# Designing a minibinder for a MarR-type protein

A phenylalanine lies amid the helical surface of this target, an HTH marR-type domain-containing protein, with arginines and acidic residues nearby. An 88-residue minibinder faces it with its first and third helices. All structures and binding outcomes here come from computation, and none has been measured.

Target sequence: MTERSTPQSLHDLAVREVLEEVRAFTDAIDRMHSDMKGDMEMNATDLAALRMLIMRESRGEVVSPHDLARHLRITTASTTKMLDRLSRAGHLDRRPHPHDGRSRVVVLTDLSRQAFFRNFGHSLAKMRAVADRYSDGELRVIGRFLEELGRAVSSDEPAASSTRRKD

Starting binder: MTEEELDEILDDFEDEITDLGNDFWRAFVKGEDTEPYVEEFKRLIKYYRKYVPYMTPEQKKRFKAIYYFFKGQIYFVKDAEAARKARQ

Here is the predicted structure of the unmutated complex.
């Protein structure tokens, strides 16, 4: 078996390149969100709340103020101020929970959903066009990589859910 | 055609696309067939794009924004519908 030229250094270069592209993508997304904040007159937390509500509504899921506080990693007091501000601006409503009438759920208004897609729709279409150039197998690998990276940087929990476990 | 007349046409286009977007989203959330709304979008685009050659650069930018408002929703909904089926 002949020794091959520096396979570890080729792997290290590939790892460096992909992580550099993750950084570049993150910068591009931050710039897009910064532009949306200005156009929608929302701060970063407001926009993150809007994105969560869109995603949860698309899954038929209810969202409580507690869910928002936990997801956004902000205090109960900050959550209440945000919800009051966004409600006054016509972006959301608070309604009785369908199962427990003493708790509240947060729902987006048509106005807010329309504003979100008015500002984000072009970017969604462009990103979809990029993804459509890849095979199903390639997309599964890319999706797995991004999910694992996101999980690794978001918490102290190990990346244990993958097939890499040895037991 | 005057710039003012084209602004009125763009107002009409935006109103129709906004209303269609509301109905599209409601159908999606209820689990109803969304394809009729995609077909209506295609008909509206075919109708309104005949005015595009007469538009100023700013009016063309506005037309494109209205187009992508709904097109982005289509992509989001299609992805969400696929994910919903995968969980069933």
């Amino acid at each position: 078996m002949t020794e091959r030229s520096t396979p570890q250094s080729l792997h290290d270069l590939a790892v460096r390149e992909v992580l550099e592209e993750v950084r570049a993508f993150t910068d591009a997304i931050d710039r897009m969100h910064s532009d949306m904040k200005g156009d929608m007159e929302m701060n970063a937390t407001d926009l993150a709340a809007l994105r969560m509500l869109i995603m949860r509504e698309s899954r038929g899921e209810v969202v409580s103020p507690h869910d928002l506080a936990r997801h956004l990693r902000i205090t109960t007091a900050s959550t209440t101020k945000m919800l009051d501000r966004l409600s006054r601006a016509g972006h959301l409503d608070r309604r009785p929970h369908p199962h427990d009438g003493r708790s509240r759920v947060v729902v987006l208004t048509d106005l807010s959903r329309q504003a979100f897609f008015r500002n984000f729709g072009h970017s969604l279409a462009k990103m979809r066009a990029v993804a459509d150039r890849y095979s199903d197998g390639e997309l599964r690998v890319i999706g797995r990589f991004l999910e694992e990276l996101g999980r690794a940087v978001s918490s102290d929990e190990p990346a244990a859910s993958s097939t890499r476990r040895k037991d | 055609m005057t710039e003012e007349e084209l602004d009125e046409i763009l107002d009409d286009f935006e109103d129709e696309i906004t209303d269609l977007g509301n109905d599209f989203w409601r159908a999606f959330v209820k689990g109803e067939d969304t394809e009729p709304y995609v077909e209506e979008f295609k008909r509206l685009i075919k109708y309104y794009r005949k005015y595009v050659p007469y538009m100023t650069p700013e009016q063309k930018k506005r037309f494109k924004a209205i187009y992508y408002f709904f097109k982005g929703q289509i992509y989001f909904v299609k992805d969400a519908e696929a994910a919903r089926k995968a969980r069933q």

Every substitution is made in the binder, on the running best, which is initially the starting design.

## W25→D

Binder W25, in helix 1, lies against target E57, R113 and F117 and hydrogen-bonds to E57. What is the predicted consequence of W25→D for target engagement?

Result: Probably far weaker engagement, so W25 stays. No reliable pose emerges. Aspartate likely leaves a gap beside F117 and brings negative charge near E57.

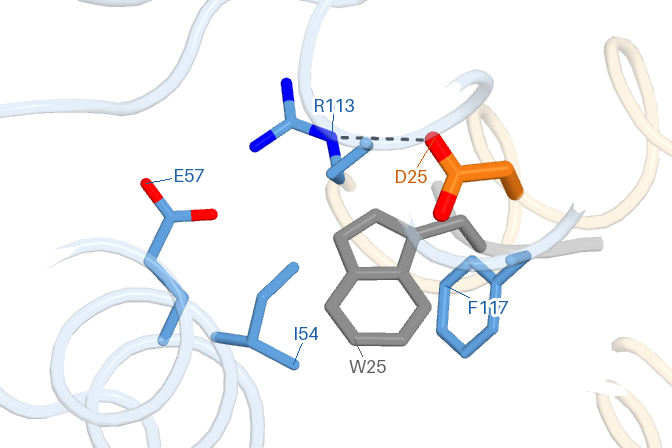
W25→D beside target I54, E57, R113 and F117, with the old side chain gray, the new one orange and target residues blue. Dashes in these pictures mark polar contacts in a single prediction; the description keeps to bonds found in a majority of the models.

## E14→S/K71→A

Binder E14, in helix 1, grazes target R118, while K71, in helix 3, makes no lasting contact. Does E14→S/K71→A give better predicted affinity than the running best has?

Result: No, poorer predicted affinity, and both are dropped. Neither new residue holds a contact, and binder R84 loses its hydrogen bond to the target S58 backbone. Lost attraction to R118 may contribute, but neither substitution is tested alone.

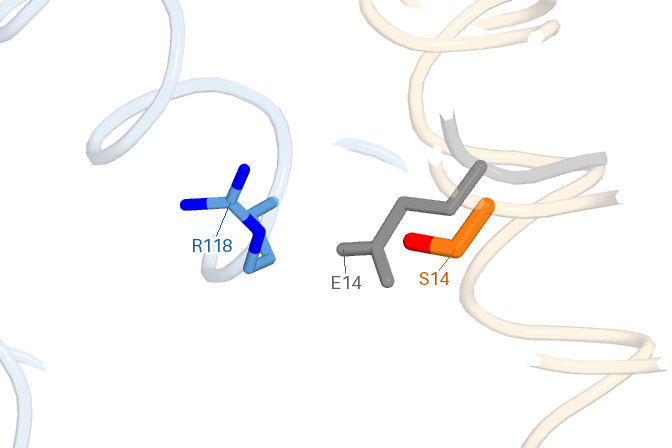
E14→S near target R118.

## K64→A

Binder K64, in helix 3, only brushes target H122. What does K64→A do to predicted affinity?

Result: It leaves it about unchanged, and K64 stays. Alanine makes no lasting contact, suggesting that the lysine's glancing touch adds little.

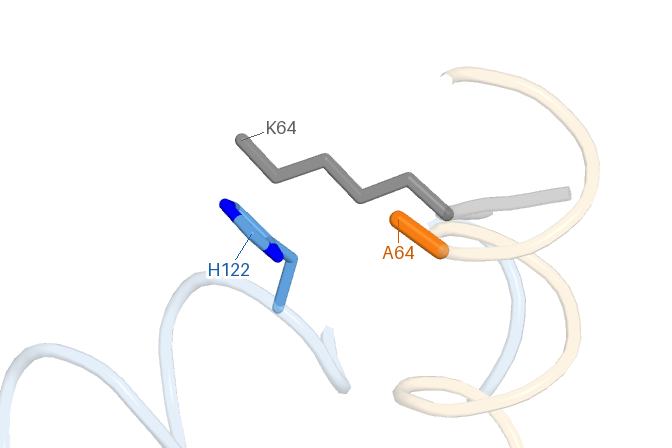
K64→A near target H122.

## V29→L/Q73→M

Binder V29, in helix 1, just reaches target E57. Q73, in helix 3, rests on target F117 and hydrogen-bonds to R113. How would you describe the predicted impact of V29→L/Q73→M on binding?

Result: Positive, most likely, and this becomes the running best. Leucine settles against E57 and methionine against F117, although target R113 loses its hydrogen bonds to binder positions 73 and 22. Better nonpolar packing may outweigh those bonds, but the credit cannot be divided between the substitutions.

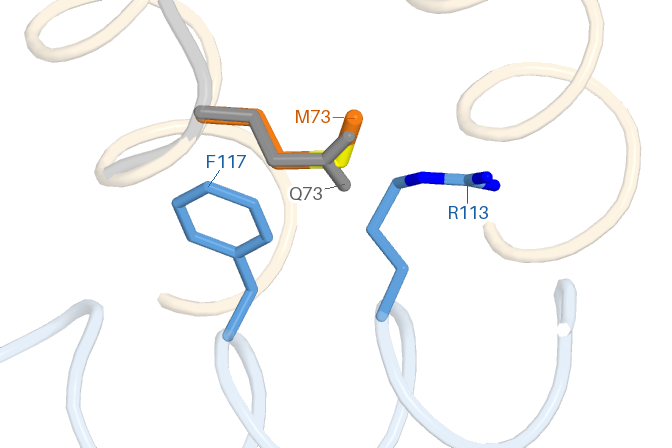
Q73→M beside target R113 and F117.

## G21→A

Binder G21, in helix 1, has no persistent target contact. What consequence for engagement would you predict from G21→A?

Result: Probably no change, and G21 stays. Alanine makes no persistent contact either. It generally suits helices better than glycine does, but no benefit shows here.

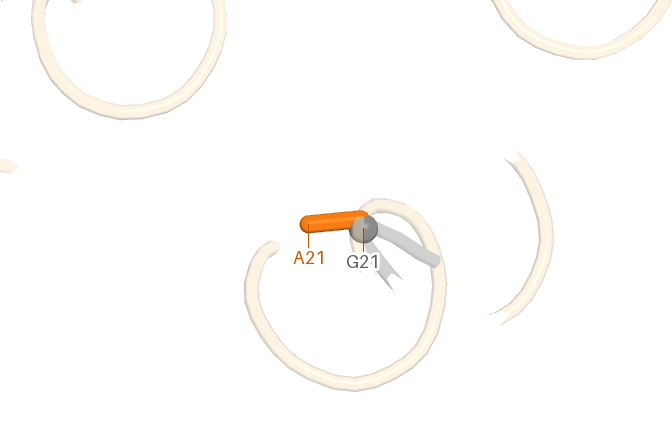
G21→A, with no target residue close enough to draw.

## T18→M/Y68→E

Binder T18, in helix 1, touches target Q114 and hydrogen-bonds to R118. Y68, in helix 3, covers target H122 and A125. Is T18→M/Y68→E expected to improve on the affinity of the running best?

Result: No, predicted affinity is about equal, and neither is kept. Methionine retains Q114 but loses the R118 bond. Glutamate gives up A125, yet still touches H122 and adds a hydrogen bond to it. Gains and losses may cancel.

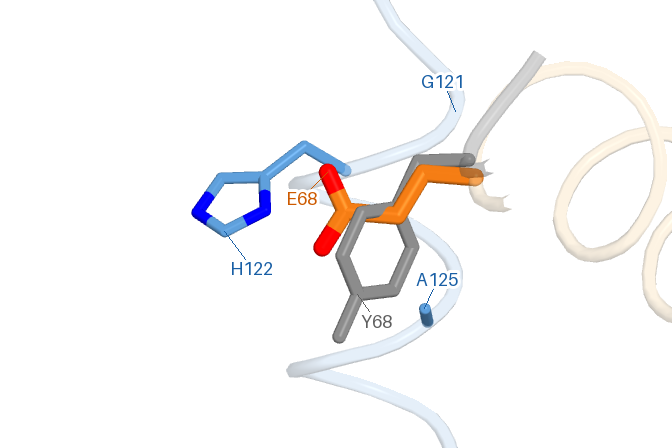
Y68→E beside target G121, H122 and A125.

## R26→K/F28→M

In binder helix 1, R26 now only skims target D110, and F28 leans on target S58. What does R26→K/F28→M do to modelled affinity?

Result: It leaves it much the same, and the running best stands. Lysine forms a salt bridge with D110. Methionine keeps the S58 contact, joined by binder W25 and A80. Preserving the charge at 26 and the nonpolar character at 28 plausibly explains the tolerance.

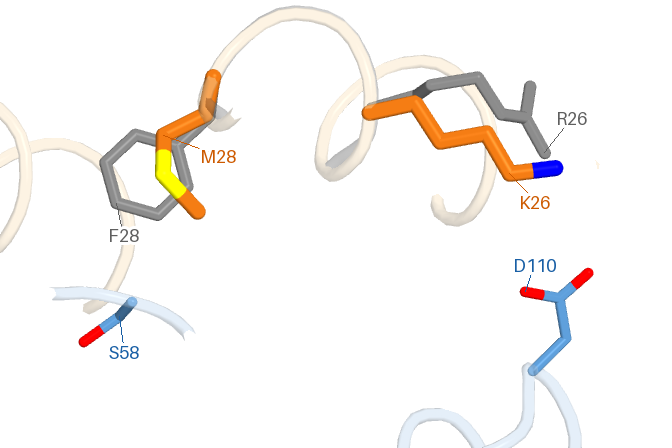
F28→M and R26→K beside target S58 and D110.

## F69→L/F76→I

In binder helix 3, F69 meets target Q114, F117 and R118, and F76 nestles among target I54, M55, S58 and F117. What impact on binding would you expect from F69→L/F76→I?

Result: Negative, most likely, so both phenylalanines stay. Leucine keeps the same partners and binder Y68 gains target G121, but isoleucine loses I54 and S58. An underfilled hollow at 76 is a plausible cause, though L69 may share responsibility.

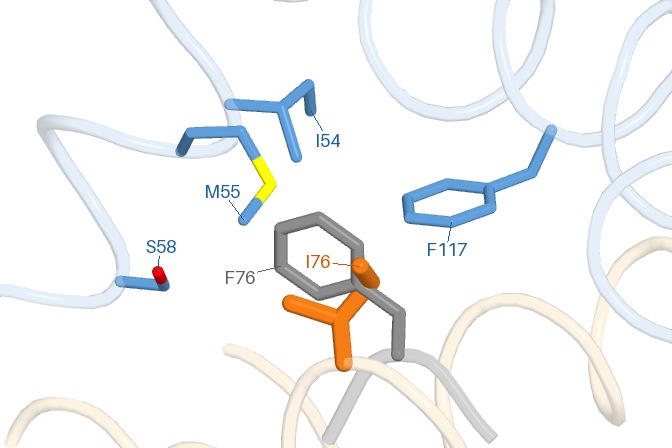
F76→I among target I54, M55, S58 and F117.

## F28→N/G72→N

Binder F28 rests against target S58, while G72, in helix 3, lightly touches target F117, G121 and L124. What is the predicted consequence of F28→N/G72→N for engagement?

Result: Probably weaker engagement, and both are dropped. N28 hydrogen-bonds to the S58 backbone, and binder W25 gains S58. N72 presses against all three neighbours and bonds to the G121 backbone. However, binder Y68 loses H122, Y75 loses A125, and R26 approaches the like-charged target R113. A side chain at 72 may wedge the helices apart, although its effect is not isolated.

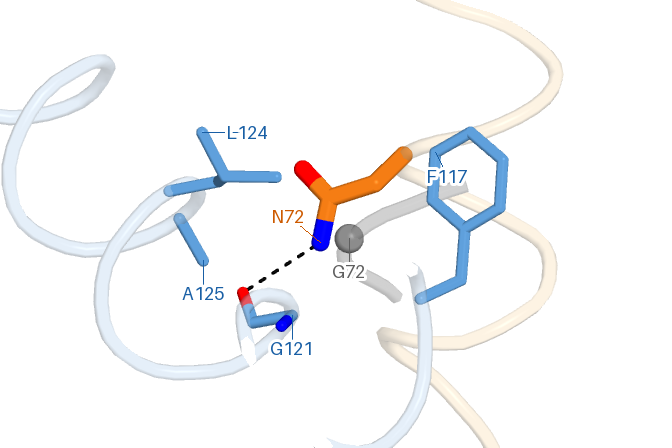
G72→N beside target F117, G121, L124 and A125.

## D79→A

Binder D79, in helix 3, forms a salt bridge with target R128. Does D79→A give better predicted affinity than the running best has?

Result: No, far poorer predicted affinity, so D79 stays. The binder has no dependable pose. Alanine cannot pair with arginine, suggesting that this bridge anchors the helix.

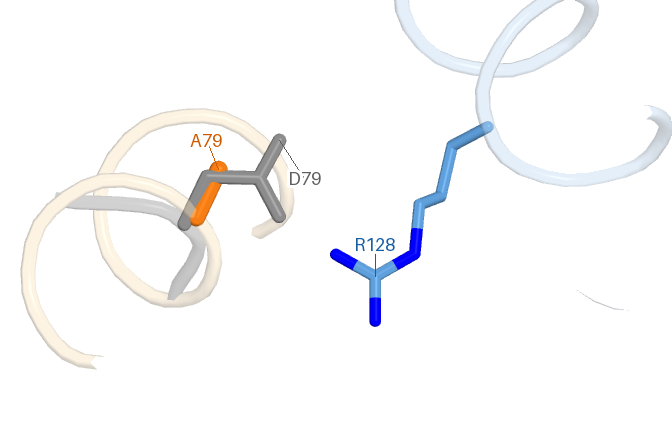
D79→A near target R128, with the variant laid onto the earlier design's pose.

## Y75→I

Binder Y75, in helix 3, lies against target A125 and R128. What does Y75→I do to predicted affinity?

Result: It raises it, giving a new running best. Isoleucine touches the same residues, so the contacts alone do not explain the gain. A compact nonpolar group may fit better beside A125 and the carbon chain of R128.

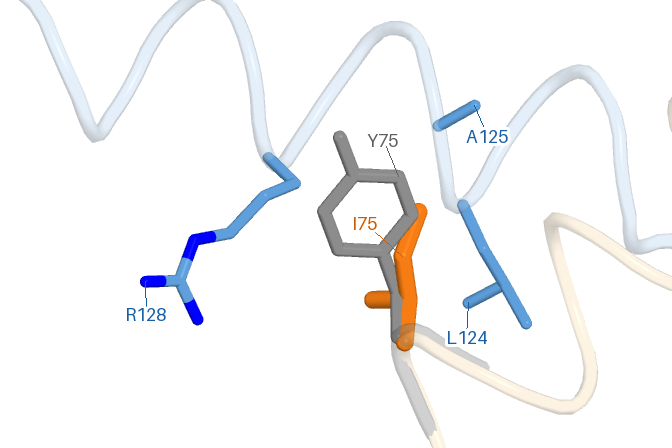
Y75→I beside target L124, A125 and R128.

## R26→M/D79→N

In the running best, binder R26 and D79 form salt bridges with target D110 and R128, respectively. How would you describe the predicted impact of R26→M/D79→N on binding?

Result: Strongly negative, most likely, and both are discarded. No trustworthy pose appears. Asparagine has aspartate's shape without its charge, so the outcome agrees with D79→A, but the share due to R26→M is unknown.

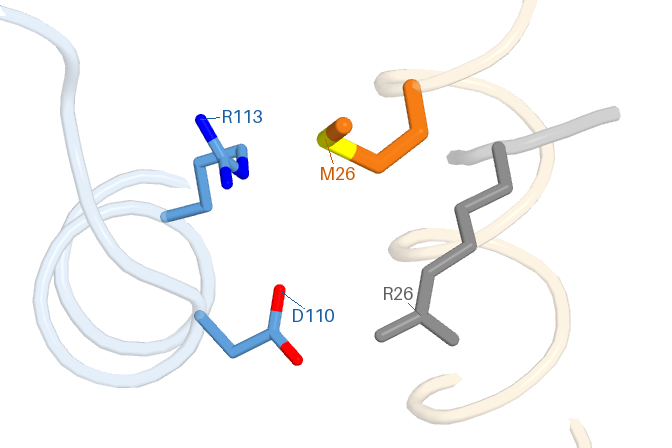
R26→M near target D110 and R113.

## F28→H/F76→Y

Binder F28 and F76 both touch target S58, and F76 also meets I54, M55 and F117. What consequence for engagement would you predict from F28→H/F76→Y?

Result: Probably weaker engagement, and neither is kept. Histidine hydrogen-bonds to the S58 backbone, while tyrosine trades S58 for target F116 and L124. Binder W25 and A80 gain S58, and I75 gains L124. Burying a hydroxyl among nonpolar residues may be costly, as may added polarity at 28.

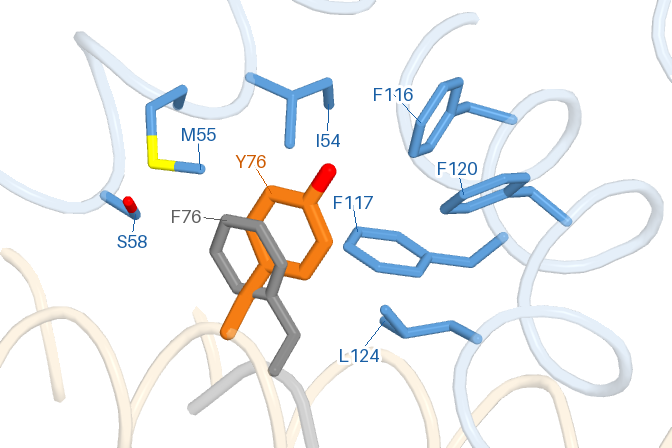
F76→Y among target I54, M55, S58, F116, F117, F120 and L124.

## F28→N

The ring of binder F28 sits against target S58. Is F28→N alone expected to improve on the affinity of the running best?

Result: No, predicted affinity is poorer, so F28 stays. Asparagine again bonds to the S58 backbone, and binder W25 again gains S58. The hydrogen bond apparently cannot replace nonpolar packing, which fits the tolerance of methionine earlier.

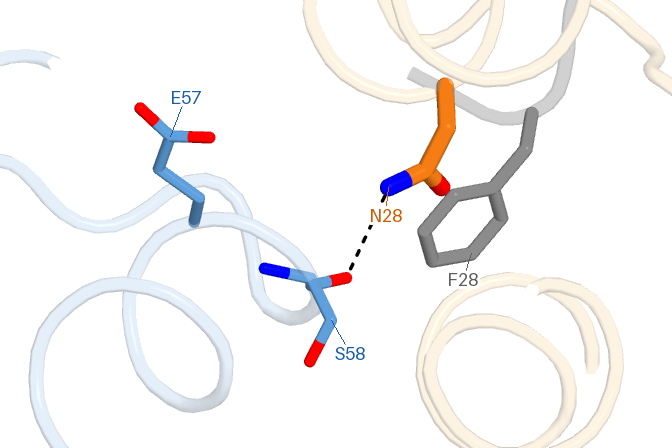
F28→N beside target E57 and S58.

## L29→W

Binder L29 rests against target E57. What does L29→W do to modelled affinity?

Result: It lowers it sharply, and L29 stays. Tryptophan reaches target E57, S58 and R113, and binder R84 bonds to the S58 backbone, but binder W25 loses its packing against E57. The large ring probably crowds its neighbour, one helical turn away.

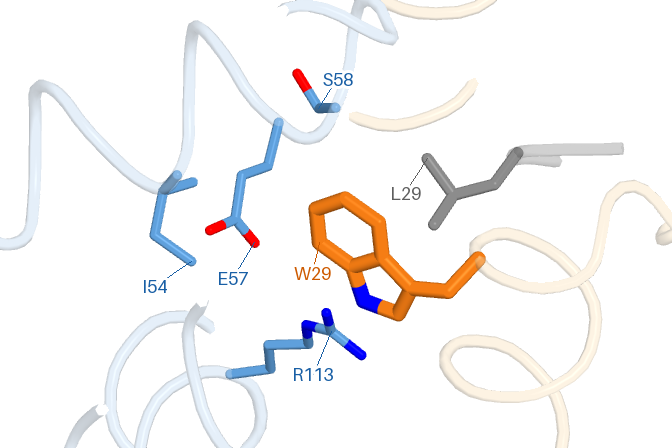
L29→W beside target I54, E57, S58 and R113.

## F28→Q/F69→Y

Binder F28 touches target S58, and F69 lies along target Q114, F117 and R118. What impact on binding would you expect from F28→Q/F69→Y?

Result: Negative, most likely, and both are dropped. Glutamine only grazes S58, while tyrosine keeps the same partners. Binder N22 bonds to target R113, M73 touches it, and R84 bonds to the S58 backbone. The decline fits the other polar replacements at 28, though Y69 may contribute.

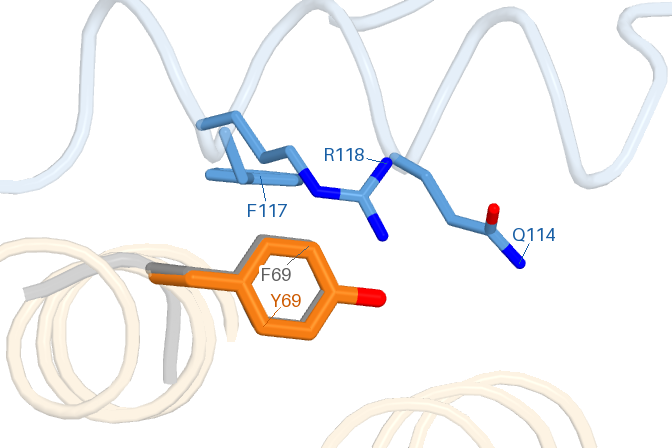
F69→Y beside target Q114, F117 and R118.

## W25→Y

Binder W25 contacts target E57, R113 and F117, with a hydrogen bond to E57. What is the predicted consequence of W25→Y for engagement?

Result: Probably stronger engagement, making this the running best. Tyrosine keeps R113 and F117 but lets go of E57. Taken with W25→D, this suggests that aromatic packing matters more than the hydrogen bond, and a smaller ring may fit more comfortably beside binder L29.

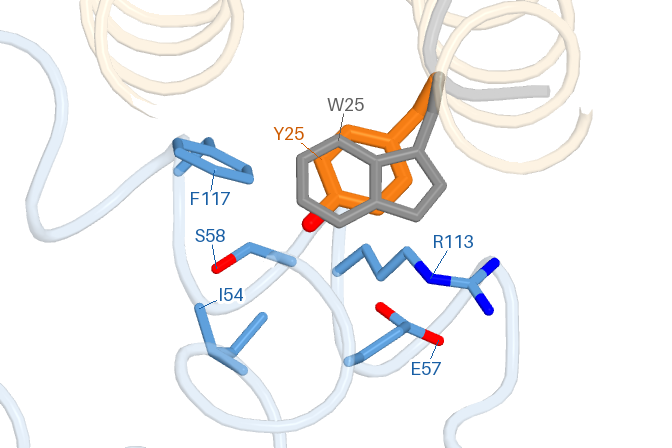
W25→Y beside target I54, E57, S58, R113 and F117.

## What this target wants

The best design overall carries W25→Y/V29→L/Q73→M/Y75→I. Its interface is confidently modelled, and it is predicted to bind far better than the starting design.

Final binder: MTEEELDEILDDFEDEITDLGNDFYRAFLKGEDTEPYVEEFKRLIKYYRKYVPYMTPEQKKRFKAIYYFFKGMIIFVKDAEAARKARQ

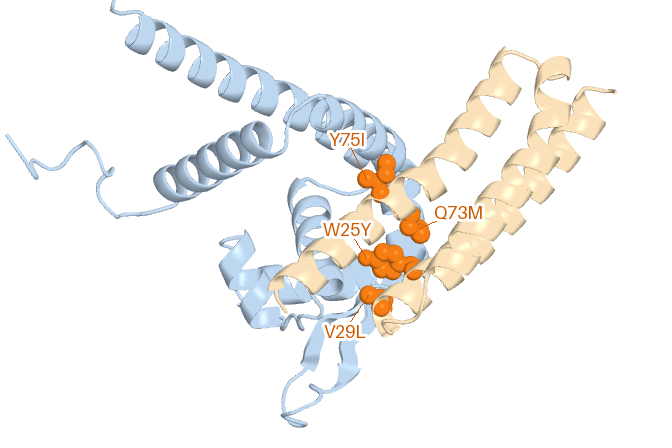
The whole final complex, with the target pale blue, the binder pale orange and side chains that differ from the start as orange spheres.

The predictions favor a largely nonpolar cluster around target F117, formed by binder Y25, F69, M73 and F76, with F76 also reaching target I54, M55 and S58. Beside it, they favor phenylalanine or methionine at binder 28 against target S58, leucine at 29 against E57, and isoleucine at 75 against A125 and R128. The preferences at 69, 73 and 76, like those for L29 and M28, rest on paired substitutions.

At the edge, they favor aspartate at binder 79 to pair with target R128, and perhaps a positive residue at 26 facing D110. Binder positions 18, 21, 64 and 68 appear more forgiving.

The changes to avoid, by these predictions, are removing the charge at binder 79, placing aspartate at 25, making 28 polar and putting tryptophan at 29. Enlarging G72 also calls for caution. Extra contacts and hydrogen bonds are a poor guide here, since several designs gain them and are still predicted to bind more weakly.